Engineer: One glutamate on a target helix is touched by a run of neighboring heavy-chain residues. The target is a Pseudomonas helix-turn-helix domain-containing protein, and the binder is an antibody Fv.

Target: MTVQDLLKALIDKGFLQREIAKEVGVTQPTIHRALKGSSVSYELGKAIERLVERVELAEQRDDNHGANDSPACHSEAVL

Starting design: VH: QVQLKQSGPGLVQPSQSLSITCTVSGFSDQIIRAHWVRQSPGKGLEWLGVILLNDATDYNTPFTSRLSINKDNSKSQVFFKMNSLQSNDTAIYYCARTRGFSRGGFQYWGQGTLVTVSA VL: DILLTQSPVILSVSPGERVSFSCRASQSVEEYLHWYQQRTNGSPRLLIKYAEDLADGIPSRFSGSGSGTDFTLSINSVESEDIADYYCQQNYDEEQTFGAGTKLELK

Structure prediction before any mutation:
């Protein structure tokens, strides 16, 4: 998956661009450009990958506790 | 089930600080997000800010200089602090959270903490 | 900030009537518009998420519609327990906002 794909997945889960920027330590315009397909530094790419891994782990733990608190795509994820 | 329990009501003198603790219970050890919202007669419901998964915070612009949100996952607690309170900060303060990471609104709310700033 | 304008300020209805609540956004919020009920002395209760999706535990007499700037909450047959204030909220953009509310009362 590209960094652009990972960012789109975070947006679909419910993150705002500003929230992603704060979680990975960059500015919101940097995230905006990456979402539009601009190249990202190796360090930023790895930070985004790590964030996605943490988010997925957190969702998996909620599922393991029987919690039904996983984000889904609004309206499109039904069925 | 997720439950949010807030520390009790407060009477605050002008220019003093407000502190509220929200204790999260029900399943997960990790506080993935927590929002704060207040409700006042003058301004209705106002979103104040959020603390995120990596402890980053995002505050509503008017509150940036006097608001501090922190959390301690080992205690399942979120800490809300606001400085320099004035009479128009009298409100009910809520902790709230979405279902997971979704943007589907606040499924879970604390019981609210009435804060009165003496005139 | 995105302004949410709710109308009317007060709705007075008889039990069993259908009622509709209006929320208009100052700019498009797409589907990121949510509805809450608040009874006297209670915390807000999520009714509708993403403009149209019923939240967990909410009776099917509640429904939502709209997208972009114009949104409607409806109760198809009002019950006495529905006496409350109703608020819309957007979280489309970074600075989440709420409408001023509509009070539902019985005649």
């Amino acid at each position: 998956m590209t960094v652009q794909d990972l960012l789109k997945a975070l947006i679909d889960k419910g993150f705002l661009q500003r929230e992603i920027a704060k979680e990975v330590g960059v500015t919101q315009p940097t995230i905006h450009r990456a979402l539009k397909g601009s190249s990202v530094s190796y360090e930023l790419g790895k930070a985004i990958e790590r964030l996605v891994e943490r988010v997925e782990l957190a969702e998996q733990r909620d599922d393991n506790h029987g919690a039904n608190d996983s984000p889904a795509c609004h309206s499109e994820a039904v069925l | 089930q997720v439950q949010l329990k807030q520390s009790g009501p407060g009477l605050v003198q002008p220019s003093q600080s407000l502190s509220i603790t929200c204790t999260v219970s029900g399943f997960s050890d990790q506080i993935i997000r927590a929002h704060w919202v207040r409700q006042s007669p003058g301004k209705g419901l106002e979103w104040l800010g959020v603390i995120l998964l990596n402890d980053a915070t995002d505050y509503n612009t008017p509150f940036t200089s006097r608001l501090s949100i922190n959390k301690d996952n080992s205690k399942s607690q979120v800490f809300f602090k606001m400085n320099s309170l004035q009479s128009n900060d009298t409100a009910i303060y809520y902790c709230a959270r979405t279902r997971g990471f979704s943007r589907g609104g606040f499924q879970y709310w604390g019981q609210g903490t009435l804060v009165t700033v003496s005139a | 900030d995105i302004l949410l304008t709710q109308s009317p300020v007060i709705l007075s209805v008889s039990p069993g009537e259908r009622v509709s609540f209006s929320c208009r956004a100052s700019q498009s919020v797409e589907e990121y518009l949510h509805w809450y009920q608040q009874r006297t002395n209670g915390s807000p209760r999520l009714l509708i998420k993403y403009a149209e999706d019923l939240a967990d535990g909410i009776p099917s007499r509640f429904s939502g519609s709209g997208s972009g700037t114009d949104f409607t909450l409806s109760i198809n047959s009002v019950e006495s327990e529905d006496i409350a204030d109703y608020y819309c909220q957007q979280n489309y953009d970074e600075e989440q906002t709420f409408g001023a509310g509509t009070k539902l009362e019985l005649k």

How is that glutamate held?

Analyst: It is Glu23, numbering each chain sequentially. Heavy-chain Leu52 packs against it, while heavy-chain Leu53 and Asn54 hydrogen-bond to it. Residues I name without a chain belong to the target. All structures and changes in binding here are predictions, not measurements. Each variant is compared with the template, the best design so far.

Engineer: What does heavy-chain D58Y/F101Y do?

Analyst: The pair is computed to be unfavorable. In the template, heavy-chain Asp58 forms salt bridges with Arg18 and Lys22, and heavy-chain Phe101 rests on Phe15, Val55, Ala58 and Glu59. The variant has no reliable pose. Losing the charge or pushing a hydroxyl into a largely nonpolar patch could each be responsible.

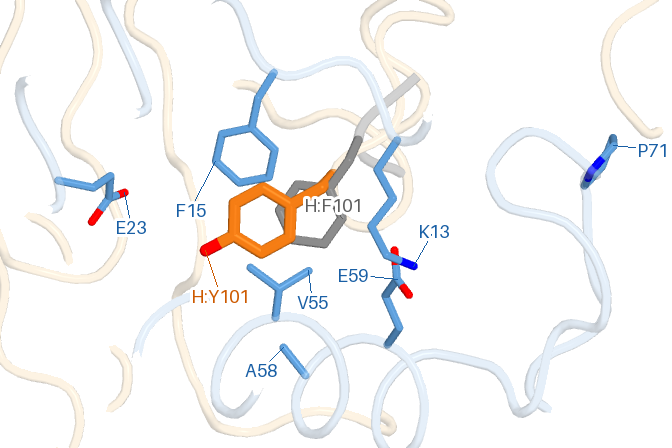
Heavy-chain F101Y near Phe15, Val55 and Ala58, with the old side chain gray, the new one orange and target residues blue. In every panel, a dashed line is a polar contact in that particular model; the text counts only contacts that most of the models share.

Engineer: And heavy-chain Q30K/I32T/R97S/G100R?

Analyst: This is computed to be unfavorable, with no dependable pose. Heavy-chain Gln30 and Ile32 only graze the target, and the other two positions make no lasting contact, so the contacts explain little. A lysine near Arg54 and Arg61 might be repelled.

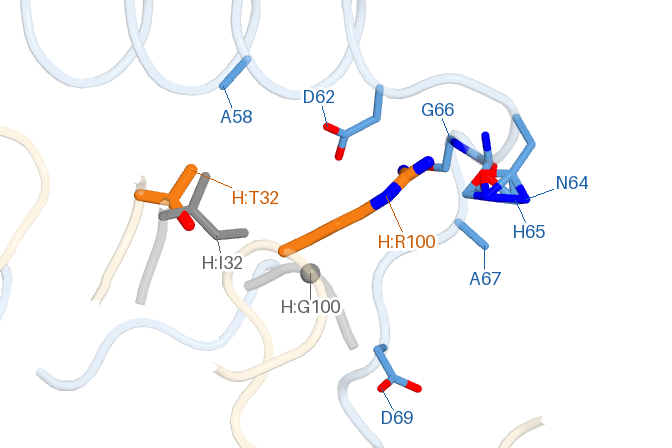
Heavy-chain G100R/I32T with Ala58, Asp62 and Asp69.

Engineer: What about heavy-chain S102G with light-chain Y92L?

Analyst: The combination is computed to be favorable and becomes the template. Both positions remain peripheral, the glycine brushing Lys13 and Asp69, the leucine brushing Leu16. Elsewhere, heavy-chain Arg97 gains a salt bridge to Asp62 and heavy-chain Val2 meets Asn64, though heavy-chain Asp58 stops packing on Lys22. Glycine may let CDR-H3 settle differently, but neither swap is isolated.

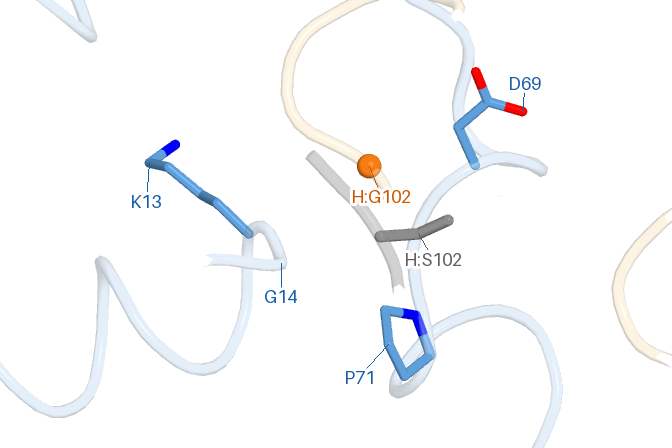
Heavy-chain S102G beside Lys13 and Asp69.

Engineer: How does heavy-chain R99S/F101L fare with light-chain Y32W?

Analyst: It is computed to be strongly unfavorable. In the template, heavy-chain Arg99 hydrogen-bonds to the Asn64 backbone, heavy-chain Phe101 covers the Phe15 patch, and light-chain Tyr32 leans on Pro71. With all of them altered, no credible pose emerges to show which matters.

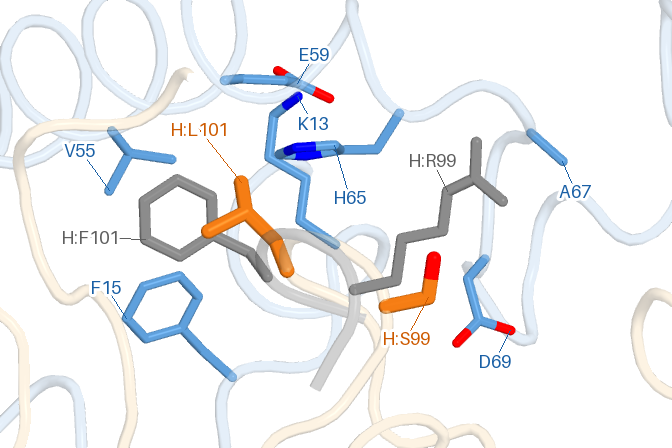
Heavy-chain F101L/R99S with Phe15, Val55 and Asp69.

Engineer: Take heavy-chain S28I/L52I/G102A.

Analyst: That set is computed to be unfavorable. Heavy-chain Ile52 still lies against Glu19 and Glu23, but the pose moves, and heavy-chain residue 28 trades Arg61 for His65. Heavy-chain Ala102 no longer reaches Asp69. Despite new hydrogen bonds to Glu23 and Gly14, the recently gained Asp62 and Asn64 contacts disappear, which may be the cost.

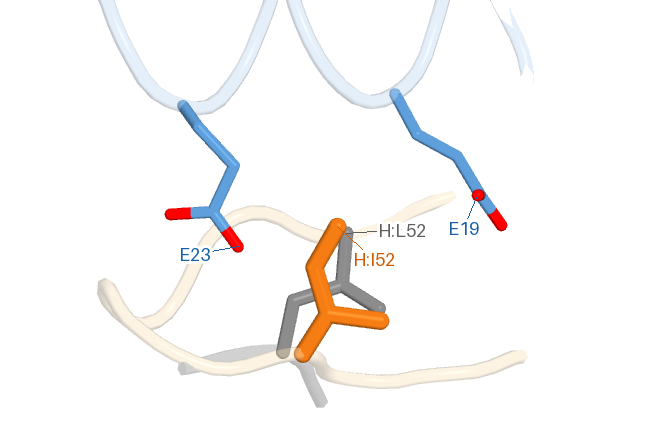
Heavy-chain L52I beside Glu19 and Glu23.

Engineer: And heavy-chain R103K with light-chain D53F/D93M?

Analyst: These are computed to be very unfavorable, leaving the pose uncertain. Heavy-chain Arg103 normally packs against Gly14 and Leu16, light-chain Asp53 hydrogen-bonds to His74, and light-chain Asp93 skims Leu16. Lysine keeps the charge without arginine's flat tip, and phenylalanine cannot make that hydrogen bond. Either could contribute.

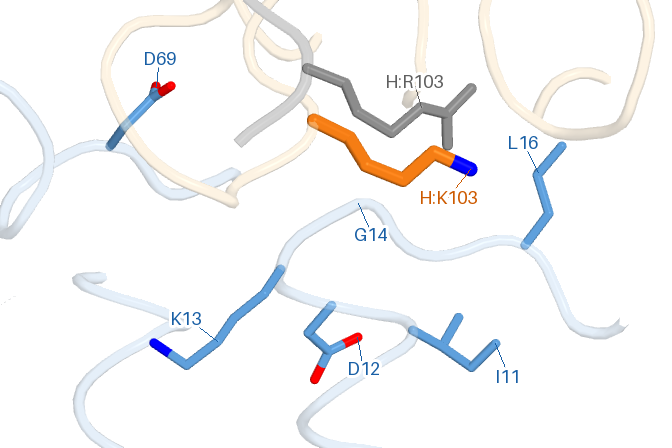
Heavy-chain R103K near Gly14 and Leu16.

Engineer: What happens with heavy-chain D29E/R97K/F101Y?

Analyst: The result is computed to be sharply unfavorable, again without a trustworthy pose. Heavy-chain Asp29 pairs with Arg61 in the template, and heavy-chain Arg97 with Asp62. The swaps preserve charge but alter reach, which could disrupt those bridges. Tyrosine at heavy-chain 101 recurs in an unfavorable variant, though never alone.

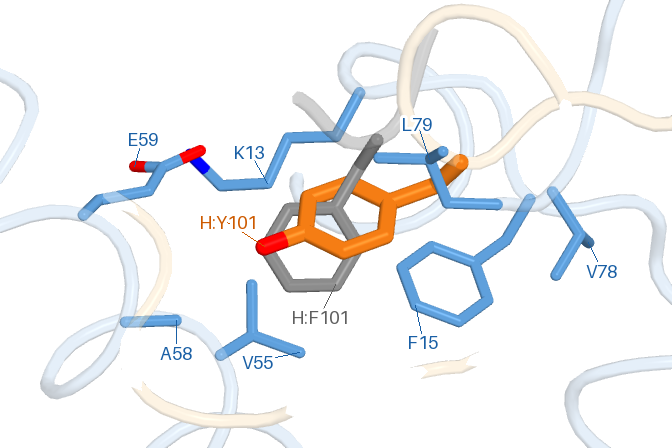
Heavy-chain F101Y with Phe15, Val55 and Glu59.

Engineer: How about heavy-chain Q30A/F101V?

Analyst: This pair is computed to be unfavorable by a wide margin. Heavy-chain residue 30 gives up a hydrogen bond to Arg54 and merely brushes Ala58. The valine keeps Phe15, Val55 and Glu59 and adds Lys13, but leaves Ala58 to heavy-chain Ile32. Heavy-chain Leu53 also loses Val55. Looser packing is plausible, but the swaps cannot be separated.

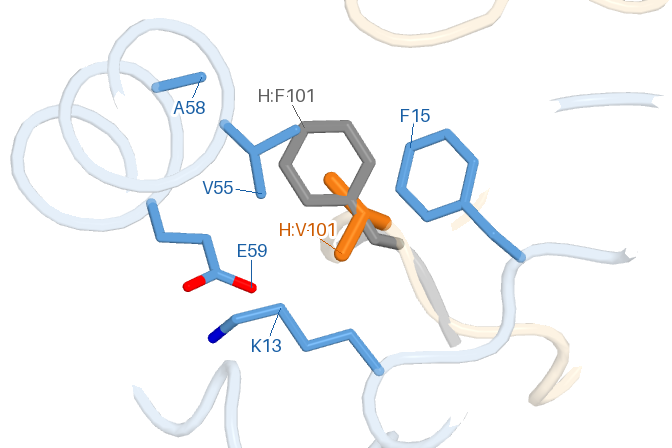
Heavy-chain F101V among Lys13, Phe15, Val55 and Ala58.

Engineer: What of heavy-chain L52F/N54M with light-chain E94D?

Analyst: Together they are computed to be strongly favorable, giving a new template. Heavy-chain Phe52 lies over Glu19 and Glu23, as leucine did. Heavy-chain Met54 surrenders asparagine's side-chain hydrogen bonds, but keeps its backbone bond to Glu23 and packs against Leu51 and Arg54. The backbones of heavy-chain Asp55 and Ala56 now bond to Glu23 too, and light-chain Asp94 retains the Arg18 salt bridge. I infer that nonpolar cover suits this glutamate when the backbone satisfies its polarity, though the credit is shared.

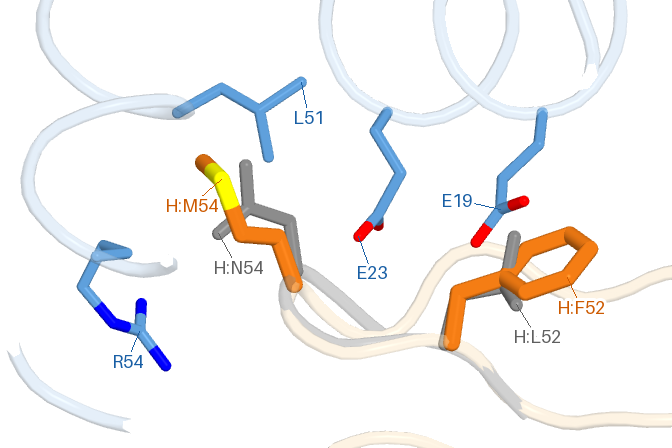
Heavy-chain N54M/L52F around Glu19, Glu23, Leu51 and Arg54.

Engineer: And heavy-chain L53I/R99G/F101V?

Analyst: The change is computed to be about neutral, so the template stays. Heavy-chain Ile53 reaches Phe15 and Leu51, the glycine drops arginine's hydrogen bonds to Asn64, and the valine again exchanges Ala58 for Lys13, also losing Glu59. Gains may offset losses. Evidently valine can be accommodated at heavy-chain 101 in this setting.

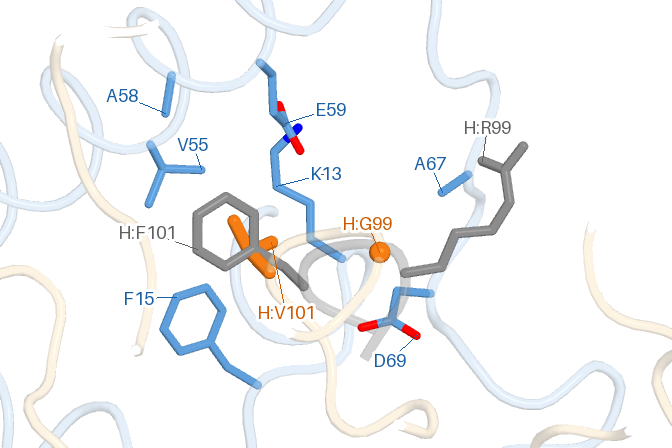
Heavy-chain F101V/R99G with Phe15, Val55, Ala67 and Asp69.

Engineer: What follows from heavy-chain F27T/S28A/D58L with light-chain D94G?

Analyst: It is computed to make little difference, and the template is kept. Heavy-chain Thr27 loses the ring's packing on Asp62 and Asn64, while heavy-chain Ala28 still meets Arg61. Heavy-chain Leu58 packs against Arg18 and Lys22 instead of pairing with their charges, and light-chain Gly94 abandons its Arg18 bridge. Those bridges appear replaceable, perhaps because their partners' long stems also offer packing surface.

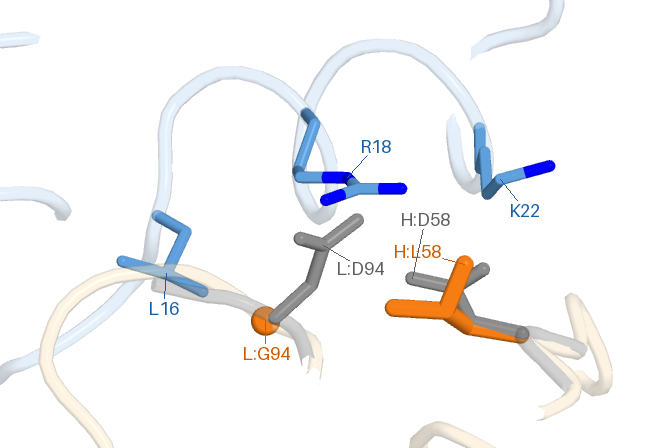
Heavy-chain D58L and light-chain D94G near Leu16, Arg18 and Lys22.

Engineer: Consider heavy-chain D29N/F52Y/R97H/R103G.

Analyst: That variant is computed to be heavily unfavorable and has no convincing pose. It removes the charged partners of Arg61 and Asp62, strips the side chain lying on Gly14 and Leu16, and adds a hydroxyl to the ring beside Glu19 and Glu23. Any of these could matter.

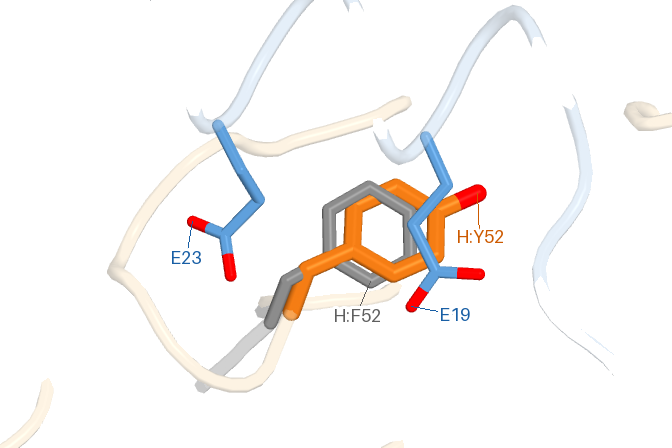
Heavy-chain F52Y laid onto the template's pose, beside Glu19 and Glu23.

Engineer: How does heavy-chain S28I/Q30A/L53I do with light-chain E31K?

Analyst: It is computed to be favorable and takes over as the template. The pose shifts, and heavy-chain Ala30 replaces the Arg54 hydrogen bond with packing on Leu57 and Ala58. Heavy-chain Ile53 trades Val55 for Phe15 and Leu51, keeping its backbone bond to Glu23, although heavy-chain Asp55 and Ala56 lose theirs. Heavy-chain Ile28 and light-chain Lys31 only skim the target. Broader nonpolar contact may explain the gain. Each heavy-chain swap appeared earlier in a neutral or unfavorable variant, so context seems to matter.

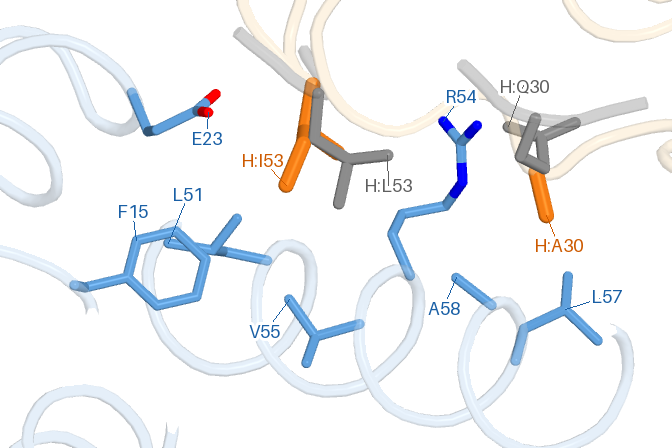
Heavy-chain L53I/Q30A with Phe15, Glu23, Leu51, Leu57 and Ala58.

Engineer: And heavy-chain I28E/F52N/G100N?

Analyst: These swaps are computed to be markedly unfavorable. Heavy-chain Asn52 hydrogen-bonds to Glu23 and touches Phe15, but the ring's packing across Glu19, Lys22 and Glu23 is gone. Heavy-chain Glu28 finds no steady partner, and heavy-chain Asn100 meets His65. As the pose moves, heavy-chain Ile53 loses its Glu23 bond and heavy-chain Ala30 its packing. The new polar contact probably cannot repay those losses.

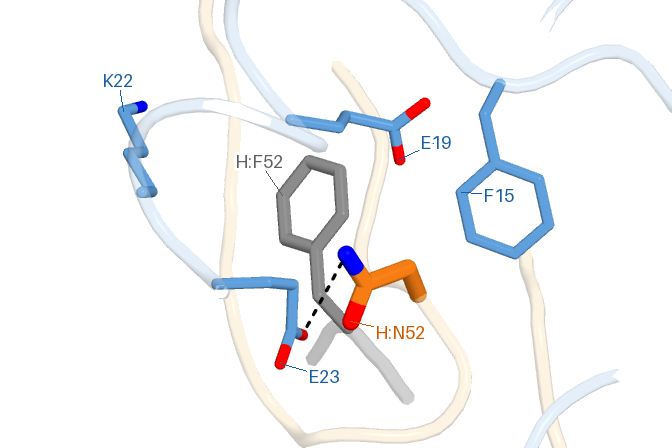
Heavy-chain F52N with Phe15, Glu19, Lys22 and Glu23.

Engineer: What about heavy-chain I32Y with light-chain D93E?

Analyst: The pair is computed to be essentially neutral and is not carried forward. Heavy-chain Tyr32 packs on Ala58 and hydrogen-bonds to Asp62, where isoleucine only grazed Ala58. However, heavy-chain Ala30 loses Leu57 and Ala58, which suggests an even trade. Light-chain residue 93 just brushes Arg18 either way.

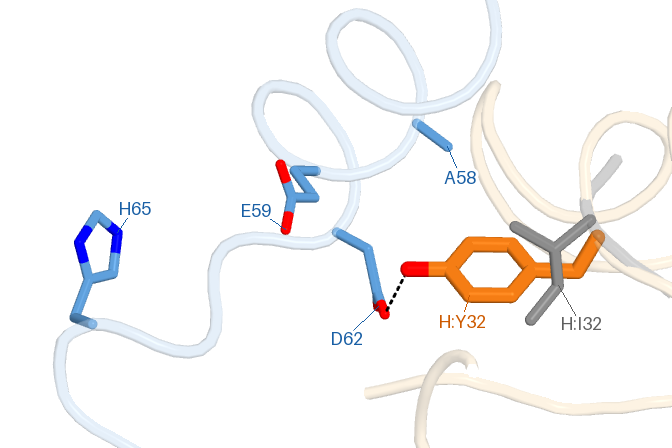
Heavy-chain I32Y near Ala58 and Asp62.

Engineer: Which design comes out best overall?

Analyst: The one carrying heavy-chain S28I/Q30A/L52F/L53I/N54M/S102G and light-chain E31K/Y92L/E94D. It is computed to be far more favorable than the start, with a confidently predicted interface.

Final design: VH: QVQLKQSGPGLVQPSQSLSITCTVSGFIDAIIRAHWVRQSPGKGLEWLGVIFIMDATDYNTPFTSRLSINKDNSKSQVFFKMNSLQSNDTAIYYCARTRGFGRGGFQYWGQGTLVTVSA VL: DILLTQSPVILSVSPGERVSFSCRASQSVEKYLHWYQQRTNGSPRLLIKYAEDLADGIPSRFSGSGSGTDFTLSINSVESEDIADYYCQQNLDDEQTFGAGTKLELK

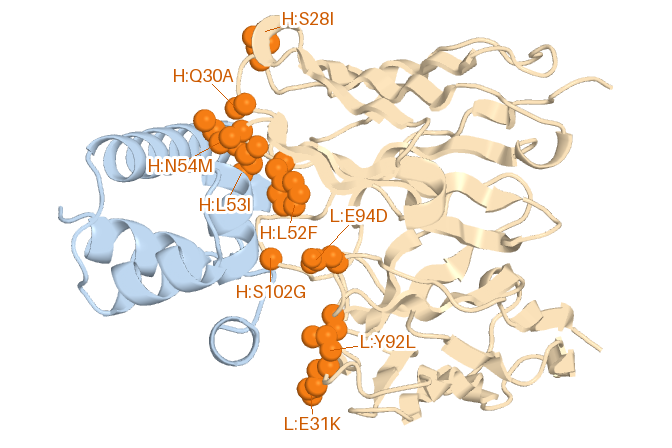
The whole final complex, target pale blue and binder pale orange, with side chains that differ from the start as orange spheres.

Engineer: So what does this target want from a binder?

Analyst: The predictions favor nonpolar side chains at heavy-chain 52 to 54, here phenylalanine, isoleucine and methionine, covering Glu23 and Leu51 while the backbone hydrogen-bonds to the glutamate. They favor a hydrophobic residue at heavy-chain 101 against Phe15 and Val55, with phenylalanine the safest, and can accommodate alanine at heavy-chain 30 beside Leu57 and Ala58.

Around that core, the best design keeps heavy-chain Arg33 and Arg103 paired with Glu19, and heavy-chain Arg97 with Asp62. The acids facing Arg18 and Lys22 look more negotiable. The predictions argue against polar groups at heavy-chain 52 or 101, and against replacing heavy-chain Arg97 or Arg103, although each caution rests on swaps made in combination.